The starting design is a nanobody set against a LytR/AlgR family response regulator from Novosphingobium. All structures and binding effects described here come from prediction, and none has been measured.

Target: MIVEDEFLVALQLEDIILDCGYEVVATVPDMASCSAICDAPAVALVDLNLRDGPTGPLIAKMLSERYGTRIIYVTANSGQIGDPAETALGVVHKPFSRAAIEDAIAYALDETRTLRRPFELQQIEQVAFARVA

Starting design: QVQLVESGGGLVQPGGSLRLSCAASGFDFDDYFTNWYRQVPGQGLEWVTSINPDKYEFYADSVKGRFTVSRDNPKSTVSLQMNSLKPEDTGVYYCMAFDFVVGLTAHWGQGTQVTVSS

Numbering runs sequentially along each chain, without an antibody scheme. The binder's Phe33, Phe58, Phe98, Phe100 and Leu104 lie along the target helix running from Leu58 to Tyr67, with Phe98 and Leu104 also reaching the helix bearing target Cys34. Binder Asp31 forms a salt bridge with target Arg66, while framework residues Tyr37 and Trp47 hydrogen-bond to target Asp52. Every substitution below is in the binder.

## Mutant 1

What happens with F33Y, F100V and A106L together? The mutant is predicted to bind worse than the start, and has no reliable pose. Phe100, in CDR3, originally rests on target Met62 and Arg66. Valine may be too short to cover them, though any of the substitutions could be responsible.

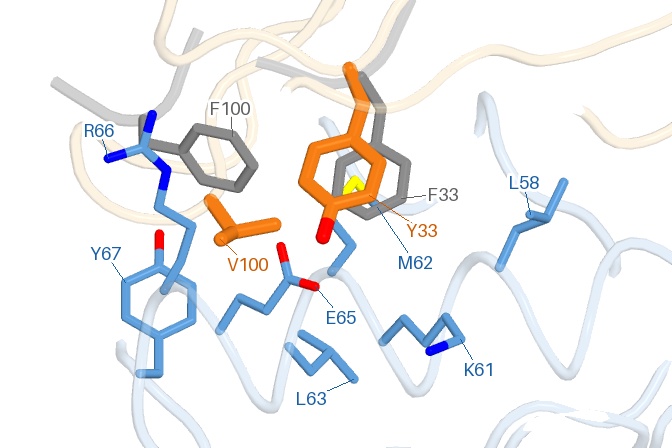
F100V and F33Y overlaid on the starting pose near target Met62, Glu65 and Arg66, with old side chains gray, new ones orange and target residues blue. These views use one predicted model apiece and draw its polar contacts as dashes; the text counts only contacts that most of the models share.

## Mutant 2

How do D31E, D54N and F98K fare? They are predicted to be harmful, leaving the placement uncertain. The first two are conservative, whereas lysine brings a charge to where Phe98 meets target Met31, Cys34 and Met62. Burying it there would probably be costly.

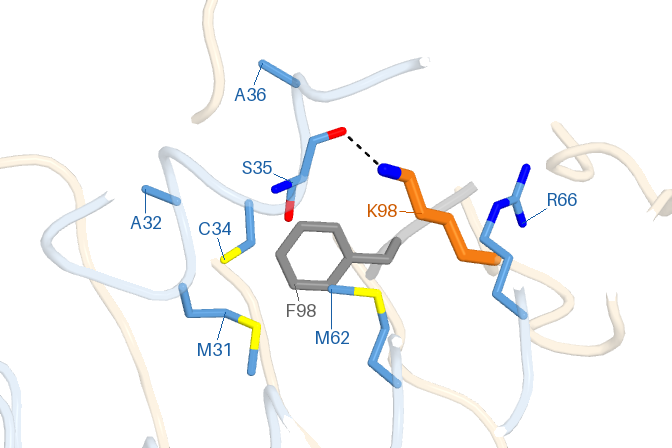
F98K beside target Met31, Cys34 and Met62.

## Mutant 3

What about N35F, G103I and L104Q? Predicted binding is worse, with no dependable pose. Phenylalanine adds bulk by target Met31, and isoleucine stiffens CDR3. Glutamine is also a polar substitute for a leucine lying against target Cys34, Met62 and Tyr67.

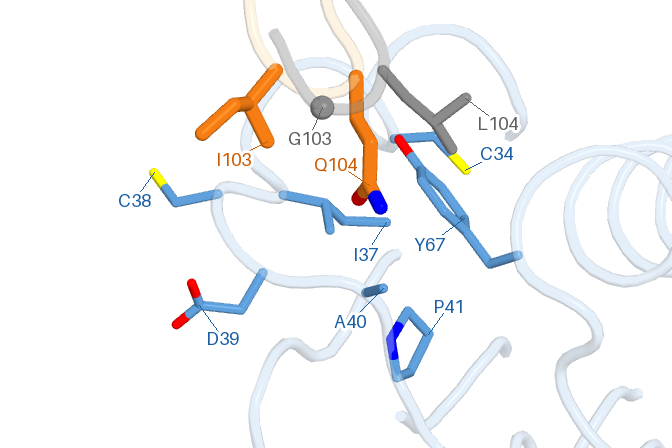
L104Q and G103I overlaid on the starting pose near target Cys34, Ile37 and Tyr67.

## Mutant 4

How do F33Y and F100V behave as a pair? This too is predicted to bind worse than the start, without settling into place. A106L is therefore not needed for the loss in mutant 1, although the remaining two substitutions are still entangled.

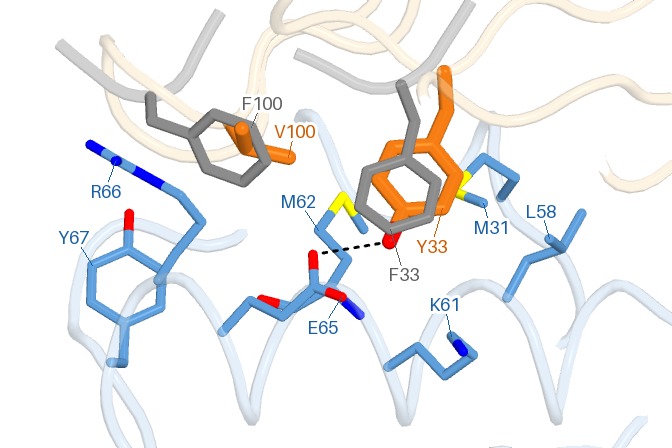
F33Y and F100V near target Met62, Glu65 and Arg66.

## Mutant 5

What follows from D31R with L104D? The pair is predicted to be harmful, and the pose is unresolved. Arginine cannot keep the salt bridge to target Arg66, and aspartate puts a charge into the largely nonpolar patch that Leu104 covers.

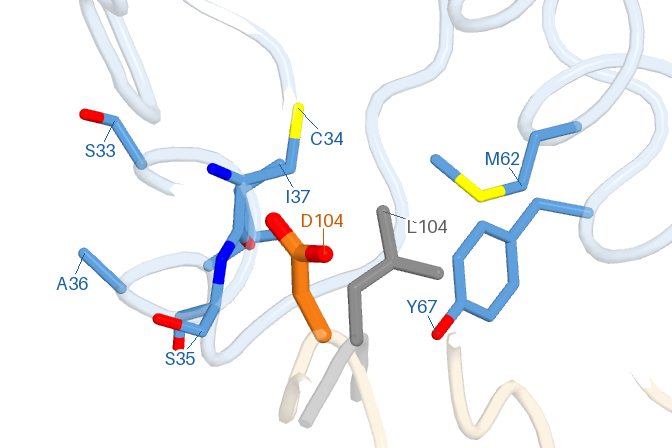
L104D overlaid on the starting pose near target Cys34, Met62 and Tyr67.

## Mutant 6

And L104D with F33Y? This mutant is predicted to bind worse and lacks a trustworthy pose. Asp31 is intact here, so suspicion grows that aspartate is a poor neighbor for target Cys34 and Met62.

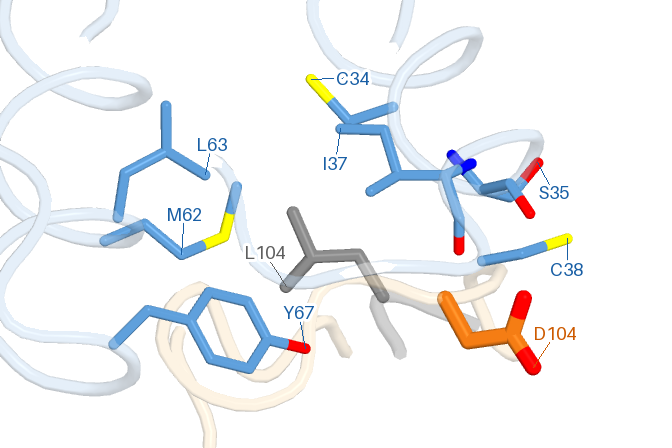
L104D overlaid on the starting pose by target Cys34, Met62 and Tyr67.

## Mutant 7

Where do N52F, F98M and L104T lead? They are predicted to be harmful, with no clear docking position. Binder Asn52 has no stable contact to lose. Methionine stays hydrophobic, but the shorter, more polar threonine may leave target Cys34 and Met62 poorly covered.

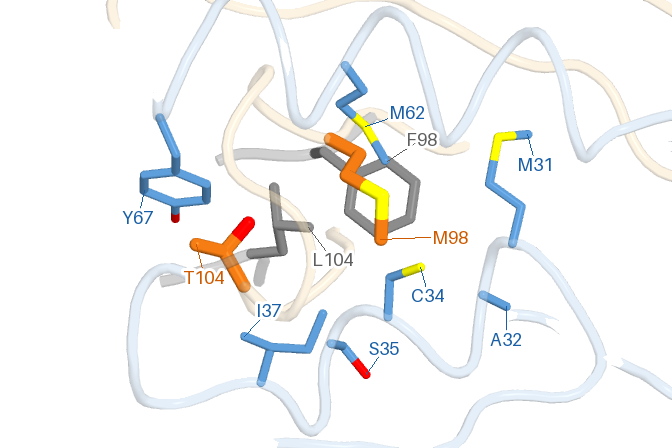
L104T and F98M overlaid on the starting pose near target Met31, Cys34 and Met62.

## Mutant 8

What does N52F do alongside D99S? The pair is predicted to bind worse, and its pose is uncertain. Neither original residue touches the target consistently, so the contacts offer no explanation.

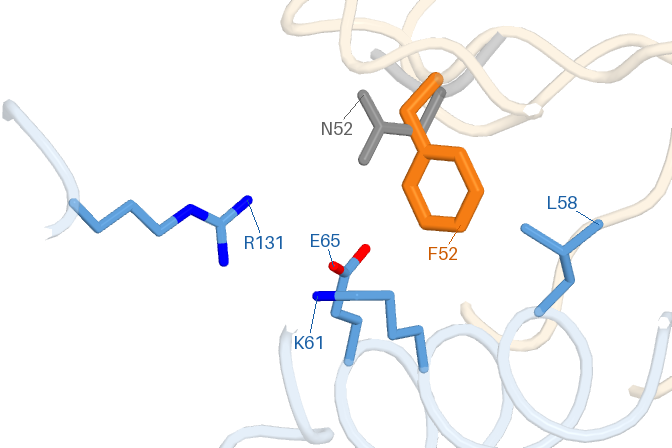
N52F overlaid on the starting pose near target Leu58, Lys61 and Glu65.

## Mutant 9

How about D31W, F58M and G103D? The set is predicted to be harmful and yields no reliable complex. It removes both the acidic partner of target Arg66 and the flat CDR2 ring against target Leu58 and Lys61. Either loss, or the new charge in CDR3, might matter.

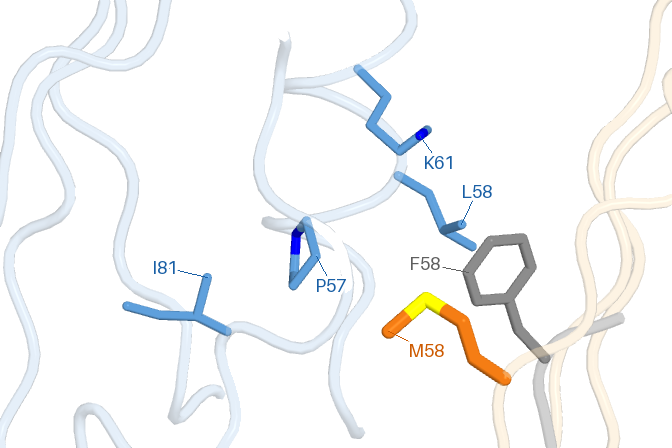
F58M beside target Leu58 and Lys61.

## Mutant 10

What comes of Y56A and G103A? The mutant is predicted to bind worse, with its placement in doubt. Alanine cannot reproduce the packing and hydrogen bond between binder Tyr56 and target Arg131, though the CDR3 substitution may also contribute.

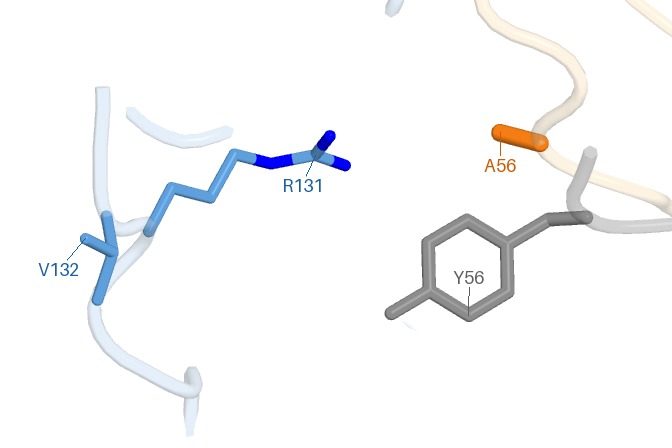
Y56A near target Arg131 and Val132.

## Mutant 11

What is the effect of F33H, Y56H and F98N? They are predicted to be harmful, and no firm pose emerges. Three aromatic side chains become smaller and more polar, which plausibly weakens the packing around target Met31 and Met62.

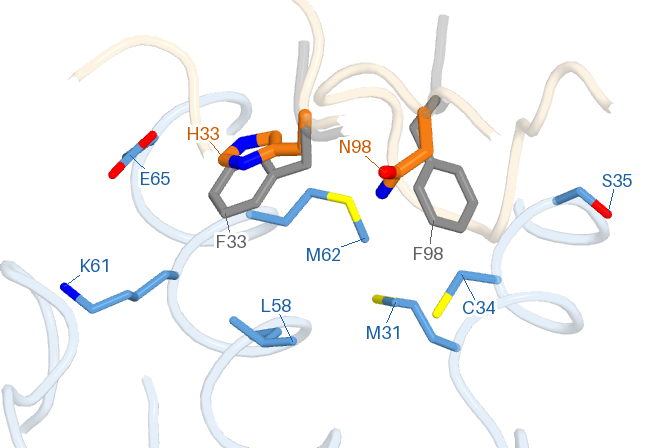
F98N and F33H overlaid on the starting pose near target Met31, Met62 and Glu65.

## Mutant 12

How does F33I do with G103Q? Binding is predicted to be worse, again without a dependable pose. Branched isoleucine may fit target Met62 and Glu65 less well than a flat ring does, but the glutamine's role cannot be separated.

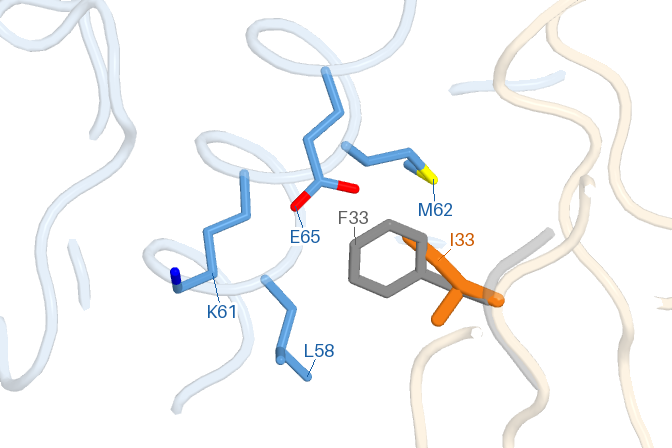
F33I overlaid on the starting pose near target Met62 and Glu65.

## Mutant 13

What happens when CDR3 takes F100P, L104G and A106D? The combination is predicted to be harmful, and the binder finds no definite position. Two large hydrophobic contacts with target Met62 shrink or vanish, while a charge arrives near target Ala32.

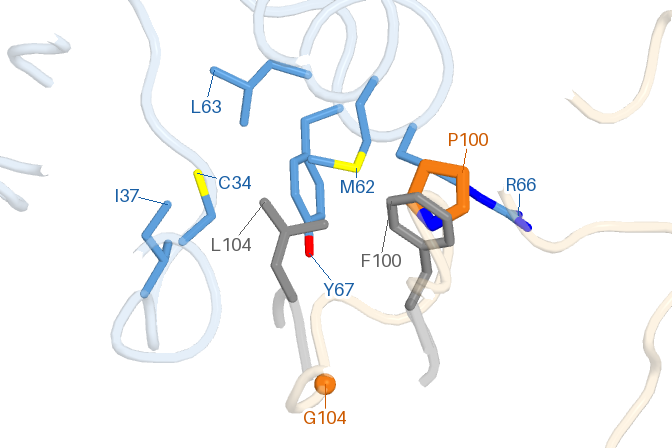
L104G and F100P overlaid on the starting pose near target Cys34, Met62 and Tyr67.

## Mutant 14

What do F33Y, N52F and G103P do together? This mutant is predicted to bind far better, and becomes the best design so far. Tyr33 keeps the packing on target Met62 and Glu65 and adds a hydrogen bond to Glu65, a natural partner for its hydroxyl. Phe52 gains contact with target Leu58 and Lys61, whose long side chain offers a hydrophobic flank.

Pro103 only grazes target Ile37, but may steady CDR3. Both aromatic substitutions also appear in earlier, poorer mutants, so their value seems to depend on their company. All three carry forward.

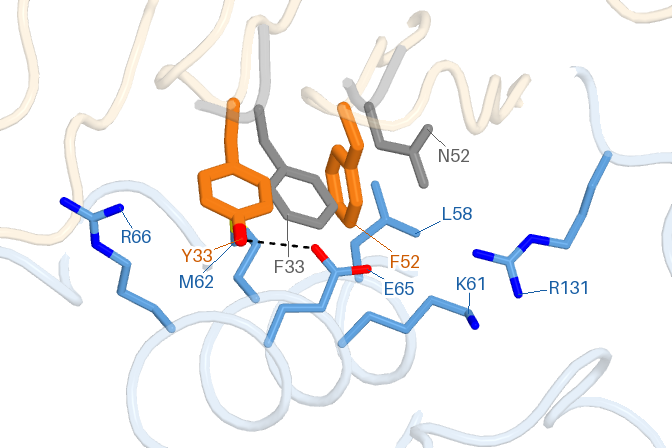
F33Y and N52F near target Leu58, Lys61, Met62 and Glu65.

## Mutant 15

Building on that design, how do Y33Q, F52M and F98Y fare? They are predicted to bind far worse, and the pose becomes unreliable. The two rings along target Leu58 to Glu65 give way to flexible chains, and a hydroxyl enters the nonpolar patch at target Met31. Each could contribute.

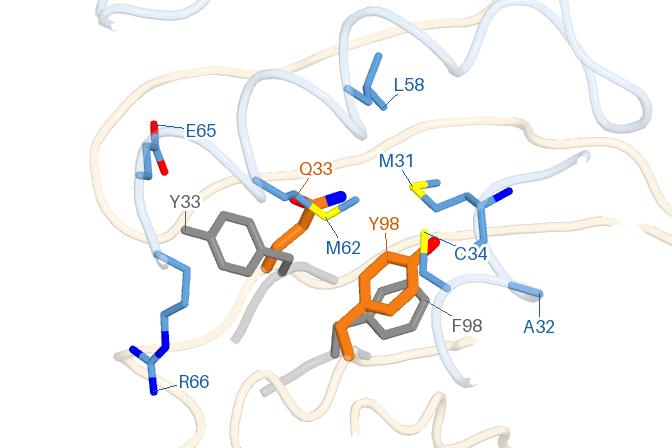
F98Y and Y33Q overlaid on the earlier pose near target Met31, Met62 and Glu65.

## Mutant 16

What about F52D, F58Y and F100P? Relative to mutant 14, they are predicted to be harmful. The new aspartate gives up the packing on target Leu58 and Lys61 and sits near target Glu65, where like charges should repel. Pro100 keeps a backbone hydrogen bond to target Arg66 but no longer packs against it. Tyr58 preserves its predecessor's contacts, making it the least likely cause.

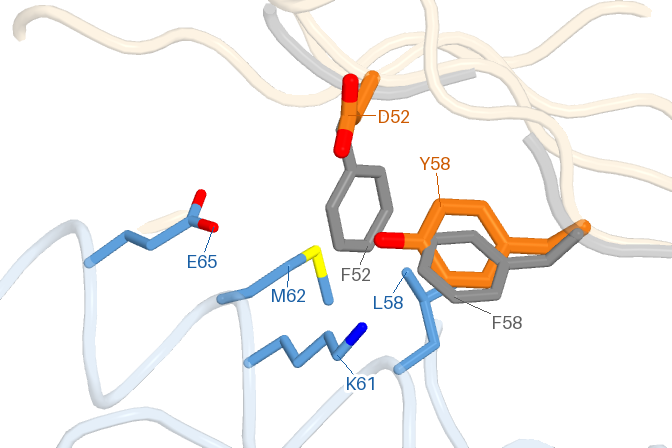
F58Y and F52D near target Leu58, Lys61 and Glu65.

## Mutant 17

What does F58Y do with V101I? The pair is predicted to be helpful, so both join the best design so far. Tyr58 still lies on target Leu58 and Lys61, Ile101 has no stable contact, and Phe52 loses its packing on Lys61. These contacts do not account for the gain.

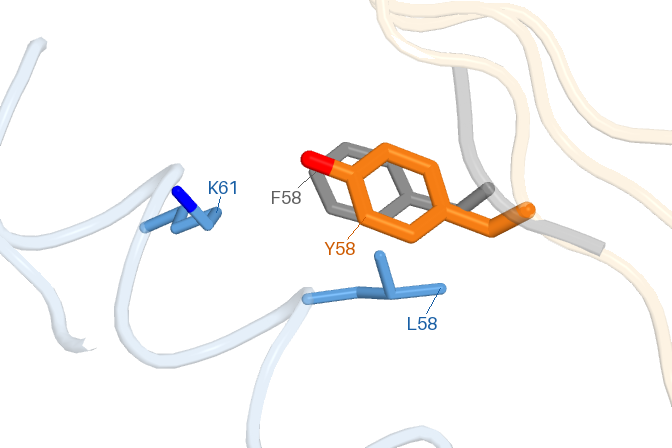
F58Y beside target Leu58 and Lys61.

## Mutant 18

What comes of adding D31R, F98L and A106L? The mutant is predicted to bind better than mutant 17, and all three are kept. Binder Asp31 by now hardly reaches target Arg66, so there is no salt bridge to sacrifice, and Arg31 makes a backbone hydrogen bond to it.

Leu98 keeps target Met31 and Met62 but releases Ala32 and Cys34, while Leu106 packs against target Ala32 and Ser35, which alanine merely brushes. The smaller residue may make room for the larger one. The backbone hydrogen bond to target Tyr67 also passes from Leu104 to Ile101.

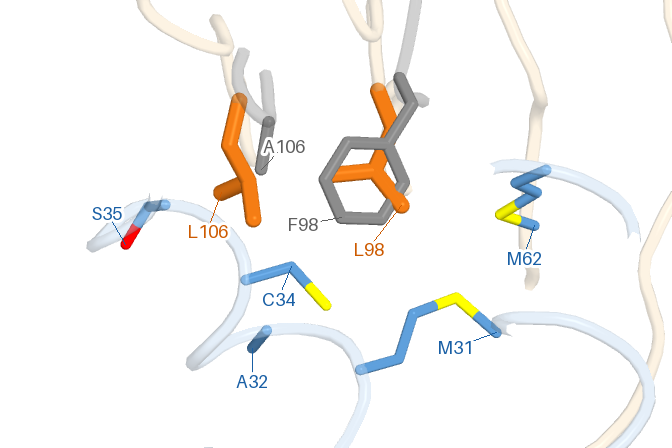
F98L and A106L near target Met31, Ala32, Ser35 and Met62.

## The resulting design

Mutant 18 is the best overall, with a confidently modelled interface and far better predicted binding than the start. It carries D31R, F33Y, N52F, F58Y, F98L, V101I, G103P and A106L.

Final design: QVQLVESGGGLVQPGGSLRLSCAASGFDFDRYYTNWYRQVPGQGLEWVTSIFPDKYEYYADSVKGRFTVSRDNPKSTVSLQMNSLKPEDTGVYYCMALDFIVPLTLHWGQGTQVTVSS

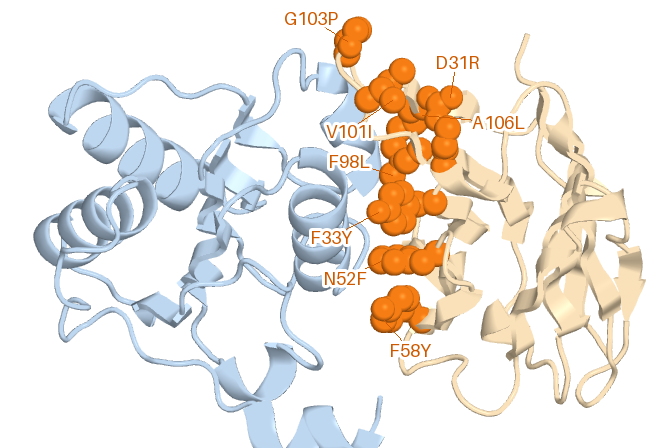
The final complex, with the target pale blue, the binder pale orange and side chains that differ from the start as orange spheres.

## What this target wants

The predictions favor aromatic rings at binder positions 33, 52, 58 and 100, covering the target helix from Leu58 to Tyr67, with Tyr33 offering a hydroxyl to target Glu65. They favor hydrophobic side chains at binder positions 98, 104 and 106, all leucine here, over target Met31, Ala32, Cys34, Ser35 and Met62. Framework Tyr37 and Trp47 hold target Asp52 in both the starting and final designs, and proline at binder position 103 accompanies the large predicted gain.

The predictions disfavor polar or charged side chains at binder positions 98 and 104, an acid at binder position 52, and a smaller residue in place of Phe100. Because every mutant combines substitutions, these preferences are inferences about groups of changes, and each may depend on its neighbors.